User: The target is a bacterial DUF1284 domain-containing protein.

Target sequence: MIYKYPVKLLIGTDYPIIEKIRCAERLFHVYGRDLLSDREFRALFDTYRKAIQQSWVQMKMIGLVAECTDCAANDGGSCCGKGIEDRFDVILLLINLLMGCSLPTSPWDETGCWFLGDRGCMIPARHVICVNYICKRLDSKLEKNGLRLLQEKIVLETNAGFACEESVKKWLRNKGL

Starting binder: MTLDELKKMVERKLKEKDVDLREIAEILTEAFRKNYDEHYVDREYQAEFFDIYDELKYARFER

Predicted complex (target, then binder):
């Protein structure tokens, strides 16, 4: 084999979403197995996955999932608007691939976020603005103590995500990227 | 703490020797949660807050 296609890391968010997705898929193909086998990264990755799950459990328990489903179906659409996908960088996209998620090659709804599907957001590792947003409808309808506990879970999810992203960046930097 | 105060705090901490980005990120996320507990914050405030947070993600990678 005379040469290999170079893996180029697109740093930051100022690239078209499809280019960022392609970059993340190439990194996943080349490095995904080795990254998941790295003991330091794997501990942070597993912590992040568990934190995401705990936030999801709380969202379902307090009725947030049901309210957002009703809002999308009966109240004029989802809060996941077109353009939110631009906030995702290659690192966060790679983490979603590592979690076993496929990334779409086109939006399900041209008027909404690239990652919005027919049953809501298609990706487990979401951007912090998506994770931390509680709309006015939810704030007024849901029980206050349940929302407060959700916010505590969201802080844990957000902090675990930061650590996981930093670990991926460190790992890739050690590979020369 | 106001957004301007948070931005200045982050700028000061990033200039410190032996900066800990995870510590700064944890300060920001707890500050957001506390602000929400005191009053509902709108989408515009959230966007500005998490712009500060996003800038933190690239502070070391670009150095």
């Amino acid at each position: 084999m005379i040469y290999k296609y170079p893996v180029k890391l697109l740093i930051g968010t100022d690239y078209p979403i499809i280019e960022k997705i392609r970059c993340a898929e190439r990194l996943f193909h080349v490095y995904g197995r080795d990254l998941l086998s790295d003991r330091e990264f794997r501990a942070l990755f597993d912590t992040y996955r568990k934190a995401i799950q705990q936030s999801w459990v709380q969202m379902k328990m307090i009725g947030l999932v049901a309210e957002c489903t009703d809002c999308a179906a009966n109240d004029g659409g989802s809060c996941c608007g077109k353009g939110i996908e631009d906030r995702f960088d290659v690192i966060l996209l790679l983490i979603n691939l590592l979690m076993g998620c496929s990334l779409p090659t086109s939006p399900w709804d041209e008027t909404g976020c690239w990652f919005l599907g027919d049953r809501g957001c298609m990706i487990p590792a979401r951007h912090v603005i998506c994770v931390n947003y509680i709309c006015k409808r939810l704030d007024s309808k849901l029980e206050k103590n349940g929302l407060r506990l959700l916010q505590e879970k969201i802080v844990l999810e957000t902090n675990a995500g930061f650590a996981c992203e930093e670990s991926v960046k460190k790992w890739l930097r050690n590979k020369g990227l | 703490m106001t957004l301007d105060e948070l931005k200045k705090m982050v700028e000061r901490k990033l200039k410190e020797k032996d900066v800990d980005l995870r510590e700064i990120a944890e300060i920001l996320t707890e500050a957001f949660r506390k602000n929400y507990d005191e009053h509902y914050v709108d989408r515009e405030y959230q966007a500005e807050f998490f712009d500060i947070y996003d800038e933190l993600k690239y502070a070391r990678f670009e150095r």

All structures and binding outcomes here are computed, not measured.

In the first round, the binder changes arginine 33 to asparagine, tyrosine 36 to isoleucine, tyrosine 40 to glutamine and leucine 56 to tyrosine. On the target, Arg33 touches Glu152, both tyrosines Asp139, and Leu56 Phe162. Does this favour or disfavour binding?

Reply: It strongly disfavours predicted binding. No reliable pose emerges, so no single edit can be blamed.

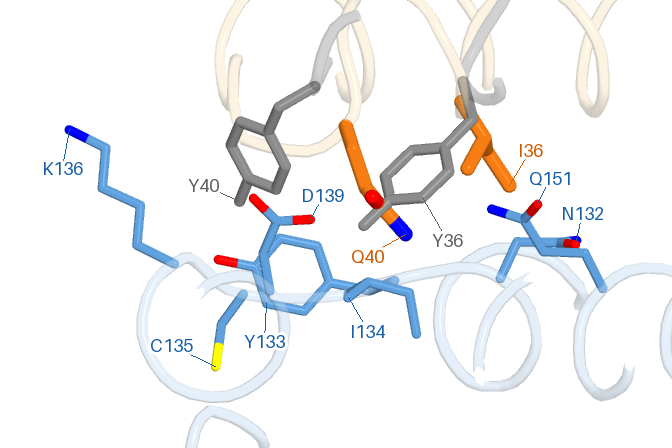
Tyrosine 36 to isoleucine and tyrosine 40 to glutamine near target Asp139, with old side chains gray, new ones orange and target residues blue. In every panel, a dashed line is a polar contact in that particular model; a bond that most other predictions lack is treated as absent in the text.

User: Next come glutamate 26 to serine, phenylalanine 32 to tyrosine, phenylalanine 50 to histidine and lysine 57 to tyrosine. The originals contact the target's Asn159, Asn132, Val128 and Glu165, respectively. Does binding drop?

Reply: Yes, predicted binding drops sharply, and the placement is uncertain. Losing Phe50's hydrophobic bulk or Lys57's salt bridge may contribute.

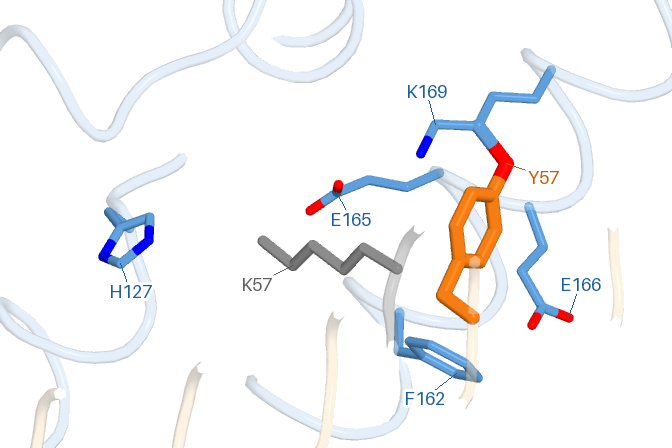
Lysine 57 to tyrosine near target Glu165 and Lys169.

User: I need something at least as good as the baseline. Does alanine 25 to valine, in helix 2 against target Phe162, clear that bar?

Reply: Yes, it is predicted to surpass it and becomes the baseline. Valine still meets Phe162, probably filling the space beside the ring better. The binder's Phe49 also settles against target Val128 and Asn132.

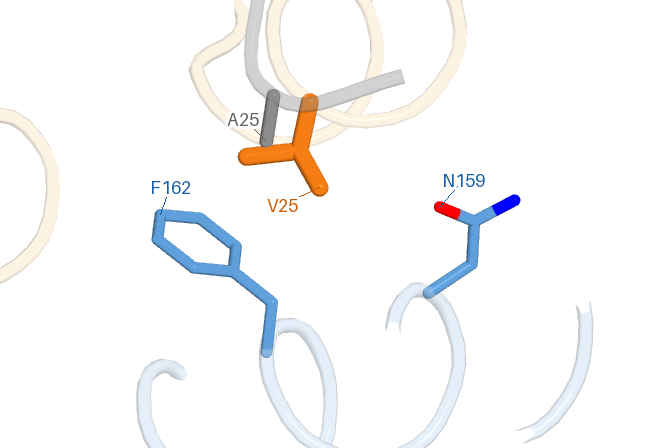
Alanine 25 to valine beside target Phe162.

User: Leucine 56, in helix 3, also rests on target Phe162. How does leucine 56 to valine affect affinity?

Reply: Predicted affinity decreases. Valine only grazes Phe162, apparently too short to reach it well, and the binder's Phe49 loses its contacts.

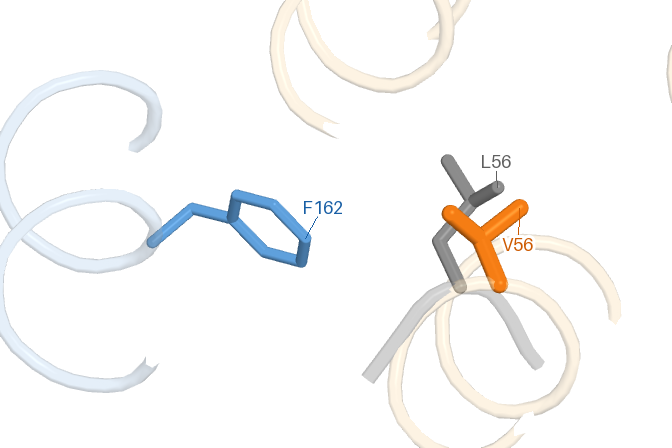
Leucine 56 to valine beside target Phe162.

User: Take valine 25 to leucine, tyrosine 53 to histidine, aspartate 54 to threonine and phenylalanine 61 to tyrosine. Val25 and Tyr53 meet target Phe162, Asp54 hydrogen-bonds to His127, and Phe61 lies on Ile11. Which way does affinity move?

Reply: Steeply downward in the prediction, with no dependable pose. Disturbing the packing around Phe162 is one possible cause.

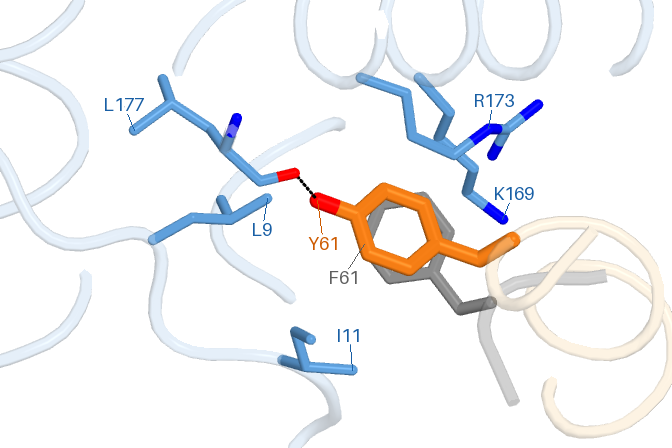
Phenylalanine 61 to tyrosine near target Ile11 and Lys169.

User: Consider valine 25 to serine, phenylalanine 32 to leucine, phenylalanine 49 to leucine and tyrosine 53 to histidine. Val25 and Tyr53 touch target Phe162, and both phenylalanines Asn132. True or false: binding changes very little.

Reply: False; predicted binding deteriorates. Ser25 keeps its contact, but Leu32 and His53 only skim the target and Leu49 has no stable partner. This surface seems to suit larger rings.

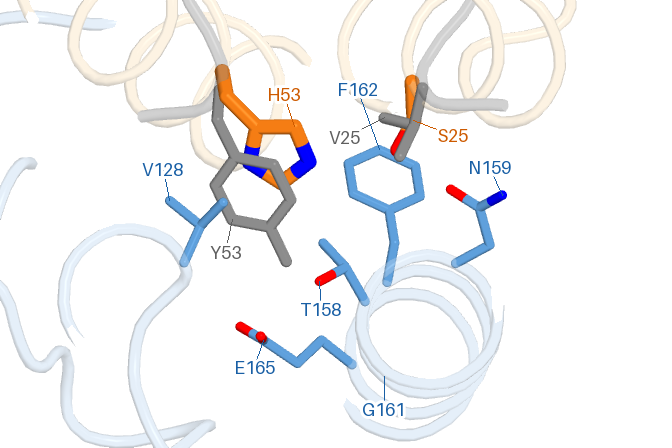
Tyrosine 53 to histidine and valine 25 to serine near target Val128 and Phe162.

User: What about valine 25 to leucine, tyrosine 40 to phenylalanine, leucine 56 to phenylalanine and arginine 60 to tyrosine? Val25 and Leu56 meet target Phe162, Tyr40 touches Asp139 and Lys144, and Arg60 has no lasting contact. Favourable or not?

Reply: Strongly unfavourable, as modelled. Leu25 stays on Phe162, but Phe56 loses it. Phe40 lies on target Ile134 and Asp139, and Tyr60 brushes Glu166. The extra bulk may crowd the area around Phe162.

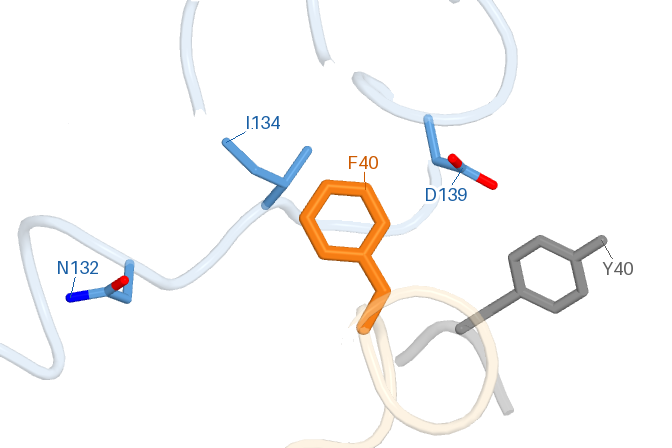
Tyrosine 40 to phenylalanine near target Ile134 and Asp139, with the old binder laid onto the new pose.

User: Lysine 8, in helix 1, makes no consistent target contact. Does binding drop with lysine 8 to glutamate?

Reply: No, predicted binding holds about steady. Glutamate also stays clear of the target, which likely explains why reversing the charge matters little. The baseline keeps lysine.

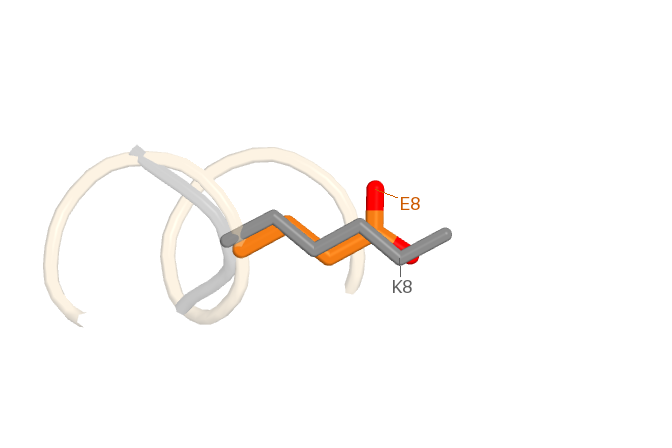
Lysine 8 to glutamate, with no target residue close enough to draw.

User: This round has arginine 22 to glutamine, tyrosine 40 to tryptophan, glutamine 46 to asparagine and tyrosine 53 to asparagine. Arg22 and Tyr53 contact target Phe162, Tyr40 touches Asp139, and Gln46 grazes Tyr133. Does it at least match the baseline?

Reply: No, it is predicted to fall far short, with no trustworthy pose. Losing Tyr53's ring, which spans target Val128, Thr158 and Phe162, is a plausible contributor.

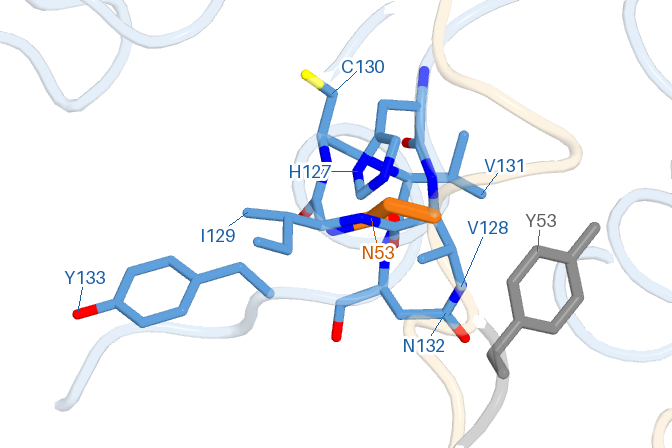
Tyrosine 53 to asparagine near target Val128, with the variant laid onto the earlier design's pose.

User: Evaluate tyrosine 36 to glycine, aspartate 37 to asparagine, valine 41 to isoleucine and tyrosine 58 to phenylalanine. The tyrosines hydrogen-bond to target Asp139 and Asp89, respectively, while Asp37 brushes Arg148 and Val41 touches Asp139.

Reply: Predicted affinity decreases greatly, and the pose is unresolved. Both hydroxyls are gone, and glycine may also loosen helix 2.

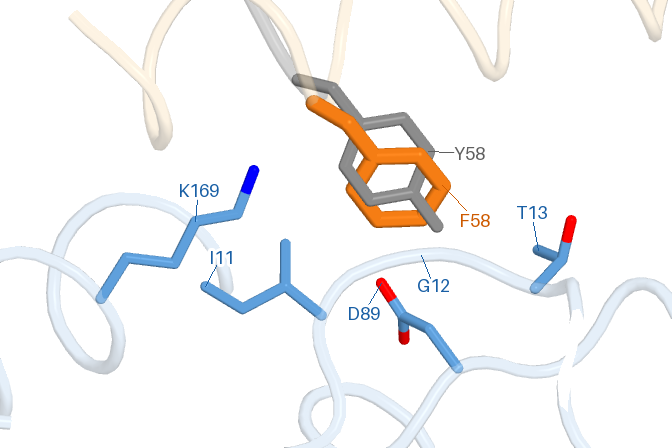
Tyrosine 58 to phenylalanine near target Gly12 and Asp89.

User: Threonine 29 nestles against target Val155, Thr158 and Asn159, hydrogen-bonding to the last. Where does affinity go with threonine 29 to asparagine?

Reply: Far downward, by prediction. Asparagine hydrogen-bonds to Thr158 and Asn159 but keeps packing only against Val155, and the binder's Phe49 loses its contacts. Threonine's compact, branched shape probably matters more than added polarity.

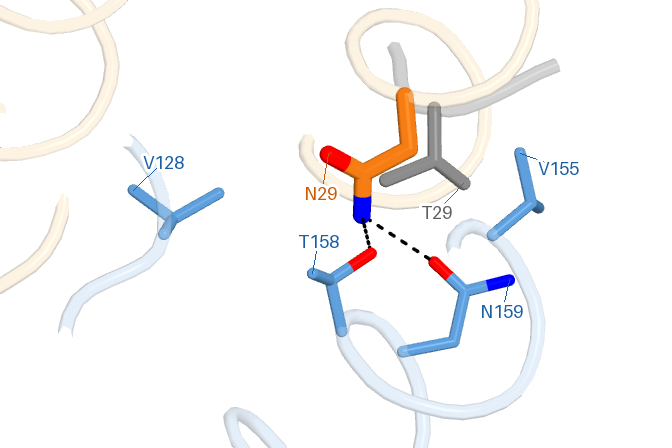
Threonine 29 to asparagine near target Val155, Thr158 and Asn159.

User: Try glutamate 26 to lysine, arginine 43 to tyrosine, lysine 57 to asparagine and phenylalanine 61 to tyrosine. The originals meet target Asn159, Tyr133, Glu165 and Ile11, respectively. True or false: binding barely changes.

Reply: False; predicted binding improves, and all four edits enter the baseline. Tyr43 lies along target Tyr133, Cys135 and Lys136, bonding to the Lys136 backbone. Asn57 trades a salt bridge for hydrogen bonds to Glu165 and Lys169. Tyr61 keeps Ile11, while Lys26 hardly reaches Asn159. Broader packing at 43 may help, but no edit is isolated.

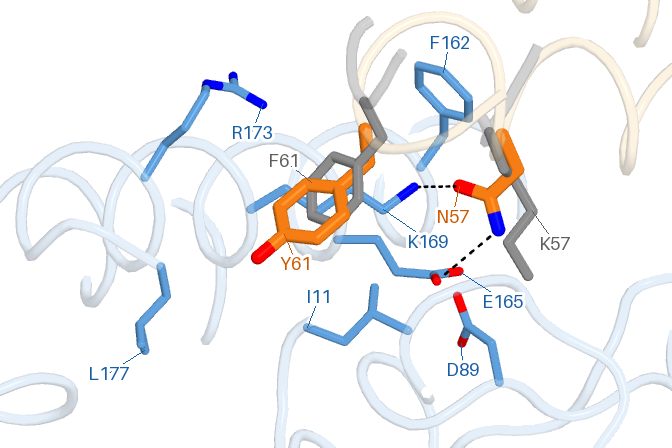
Lysine 57 to asparagine and phenylalanine 61 to tyrosine near target Ile11, Glu165 and Lys169.

User: Comment on leucine 21 to methionine, phenylalanine 32 to tyrosine, tyrosine 43 to histidine and glutamate 62 to isoleucine. Leu21 touches target Phe162, Phe32 Asn132, and Tyr43 the Tyr133 loop; Glu62 has no regular partner.

Reply: They disfavour predicted binding. Met21 keeps Phe162, Tyr32 adds a hydrogen bond to Asn132's backbone, and Ile62 grazes Ile11. His43 bonds to Tyr133 but loses Cys135 and the Lys136 backbone bond, which may outweigh those gains.

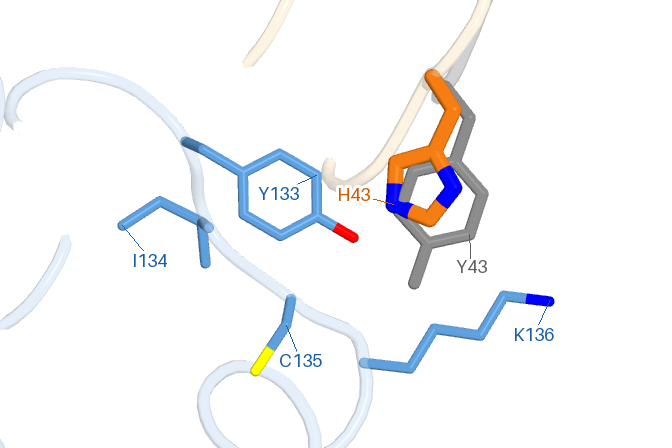
Tyrosine 43 to histidine beside target Tyr133, Cys135 and Lys136.

User: Arginine 22 lies on target Phe162 and Ala163 and forms a salt bridge with Glu166. Does binding drop with arginine 22 to valine?

Reply: No, it is predicted to stay about level, and the baseline stands. Valine keeps both packing contacts, suggesting the salt bridge is dispensable.

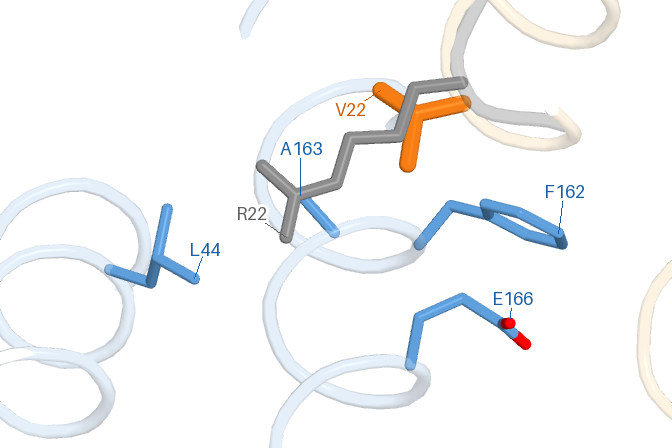
Arginine 22 to valine near target Phe162, Ala163 and Glu166.

User: Now combine arginine 22 to valine with aspartate 54 to glutamate, arginine 60 to glycine and tyrosine 61 to serine. Asp54 bonds to target Arg87 and His127, Arg60 brushes Arg173, and Tyr61 rests on Ile11 and Lys169. Is this at least as good?

Reply: Yes, it is predicted to be better and becomes the baseline. Glu54 keeps both bonds and adds packing on His127. Gly60's backbone hydrogen-bonds to Arg173, and Ser61 bonds to Lys169. Val22 packs as before and was neutral alone, so the gain probably lies among the others, perhaps partly from removing a positive charge near Arg173.

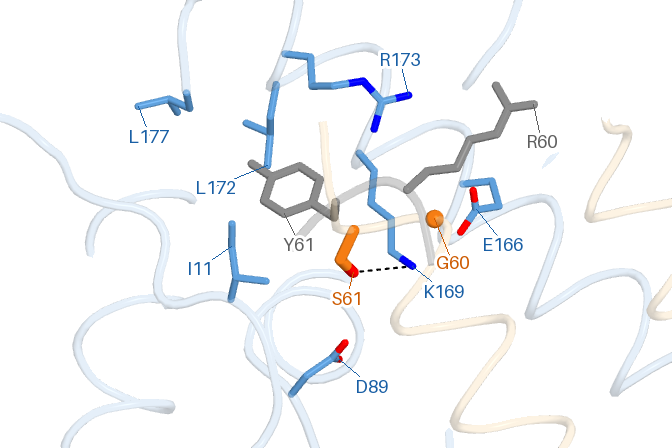
Tyrosine 61 to serine and arginine 60 to glycine near target Lys169 and Arg173.

User: Evaluate arginine 33 to glutamine, tyrosine 36 to phenylalanine, leucine 56 to alanine and glycine 60 to tyrosine. Arg33 touches target Gln151, Glu152 and Val155, Leu56 meets Phe162, and Tyr36 and Gly60 bond to Asp139 and Arg173, respectively.

Reply: Predicted affinity decreases steeply. Gln33 loses Gln151, Phe36 cannot bond to Asp139, Ala56 scarcely reaches Phe162, and Tyr60 leans on Lys169 instead of bonding to Arg173. These losses may add up.

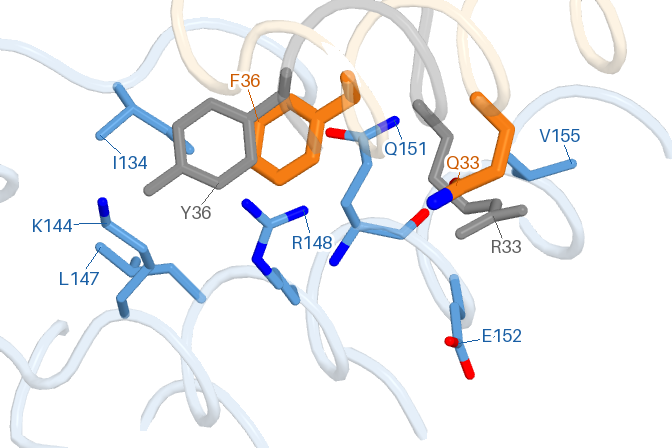
Tyrosine 36 to phenylalanine and arginine 33 to glutamine near target Gln151 and Glu152.

User: Valine 22 sits against target Phe162 and Ala163. Which way does affinity move with valine 22 to isoleucine?

Reply: Essentially nowhere, in the prediction. Isoleucine keeps the same partners, so its extra carbon seems to add little. Valine stays.

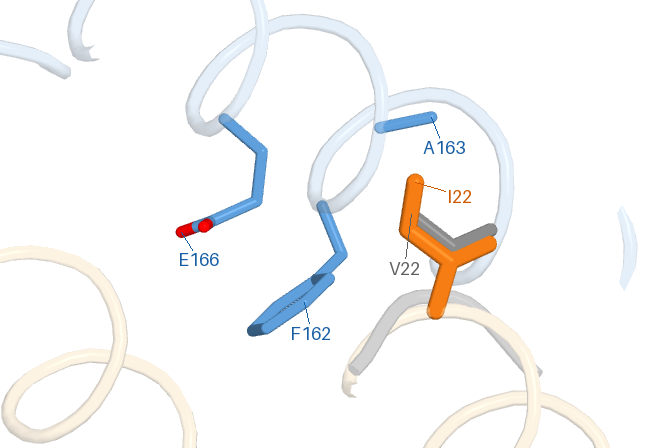
Valine 22 to isoleucine beside target Phe162 and Ala163.

User: Which design is best overall, and what does this target want?

Reply: The baseline from round 15, predicted to bind far better than the start: MTLDELKKMVERKLKEKDVDLVEIVKILTEAFRKNYDEHYVDYEYQAEFFDIYEELNYAGSER

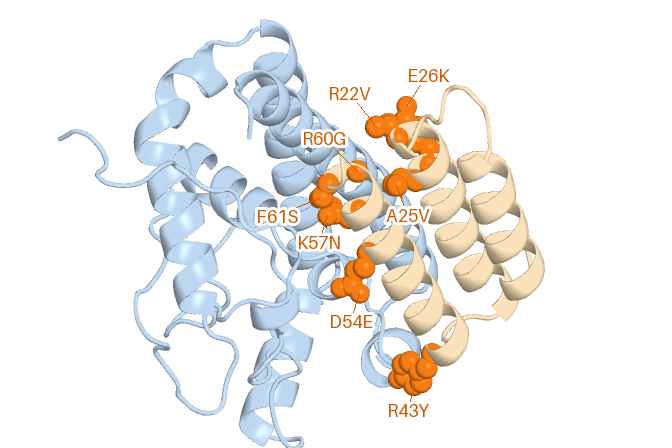
The final complex, with the target pale blue, the binder pale orange and side chains that differ from the start as orange spheres.

The predictions favour snug hydrophobic packing around target Phe162, from the binder's Leu21, Val25, Tyr53 and Leu56; position 22 accepts arginine, valine or isoleucine. Thr29 fits beside target Val155 and Asn159, while the rings of Phe32, Phe49 and Phe50 cover the Val128 to Asn132 stretch.

Around that core, the favoured design pairs binder Tyr36 with target Asp139, Tyr43 with the Tyr133 loop, Glu54 with Arg87 and His127, and the small Asn57, Gly60 and Ser61 with Glu165, Lys169 and Arg173. Evidence for these comes only from combined edits.

The clearest things to avoid are shortening Leu56 and putting asparagine at 29. Less certainly, the predictions also disfavour replacing Tyr36 or Tyr53, or adding bulk at 25 or 56.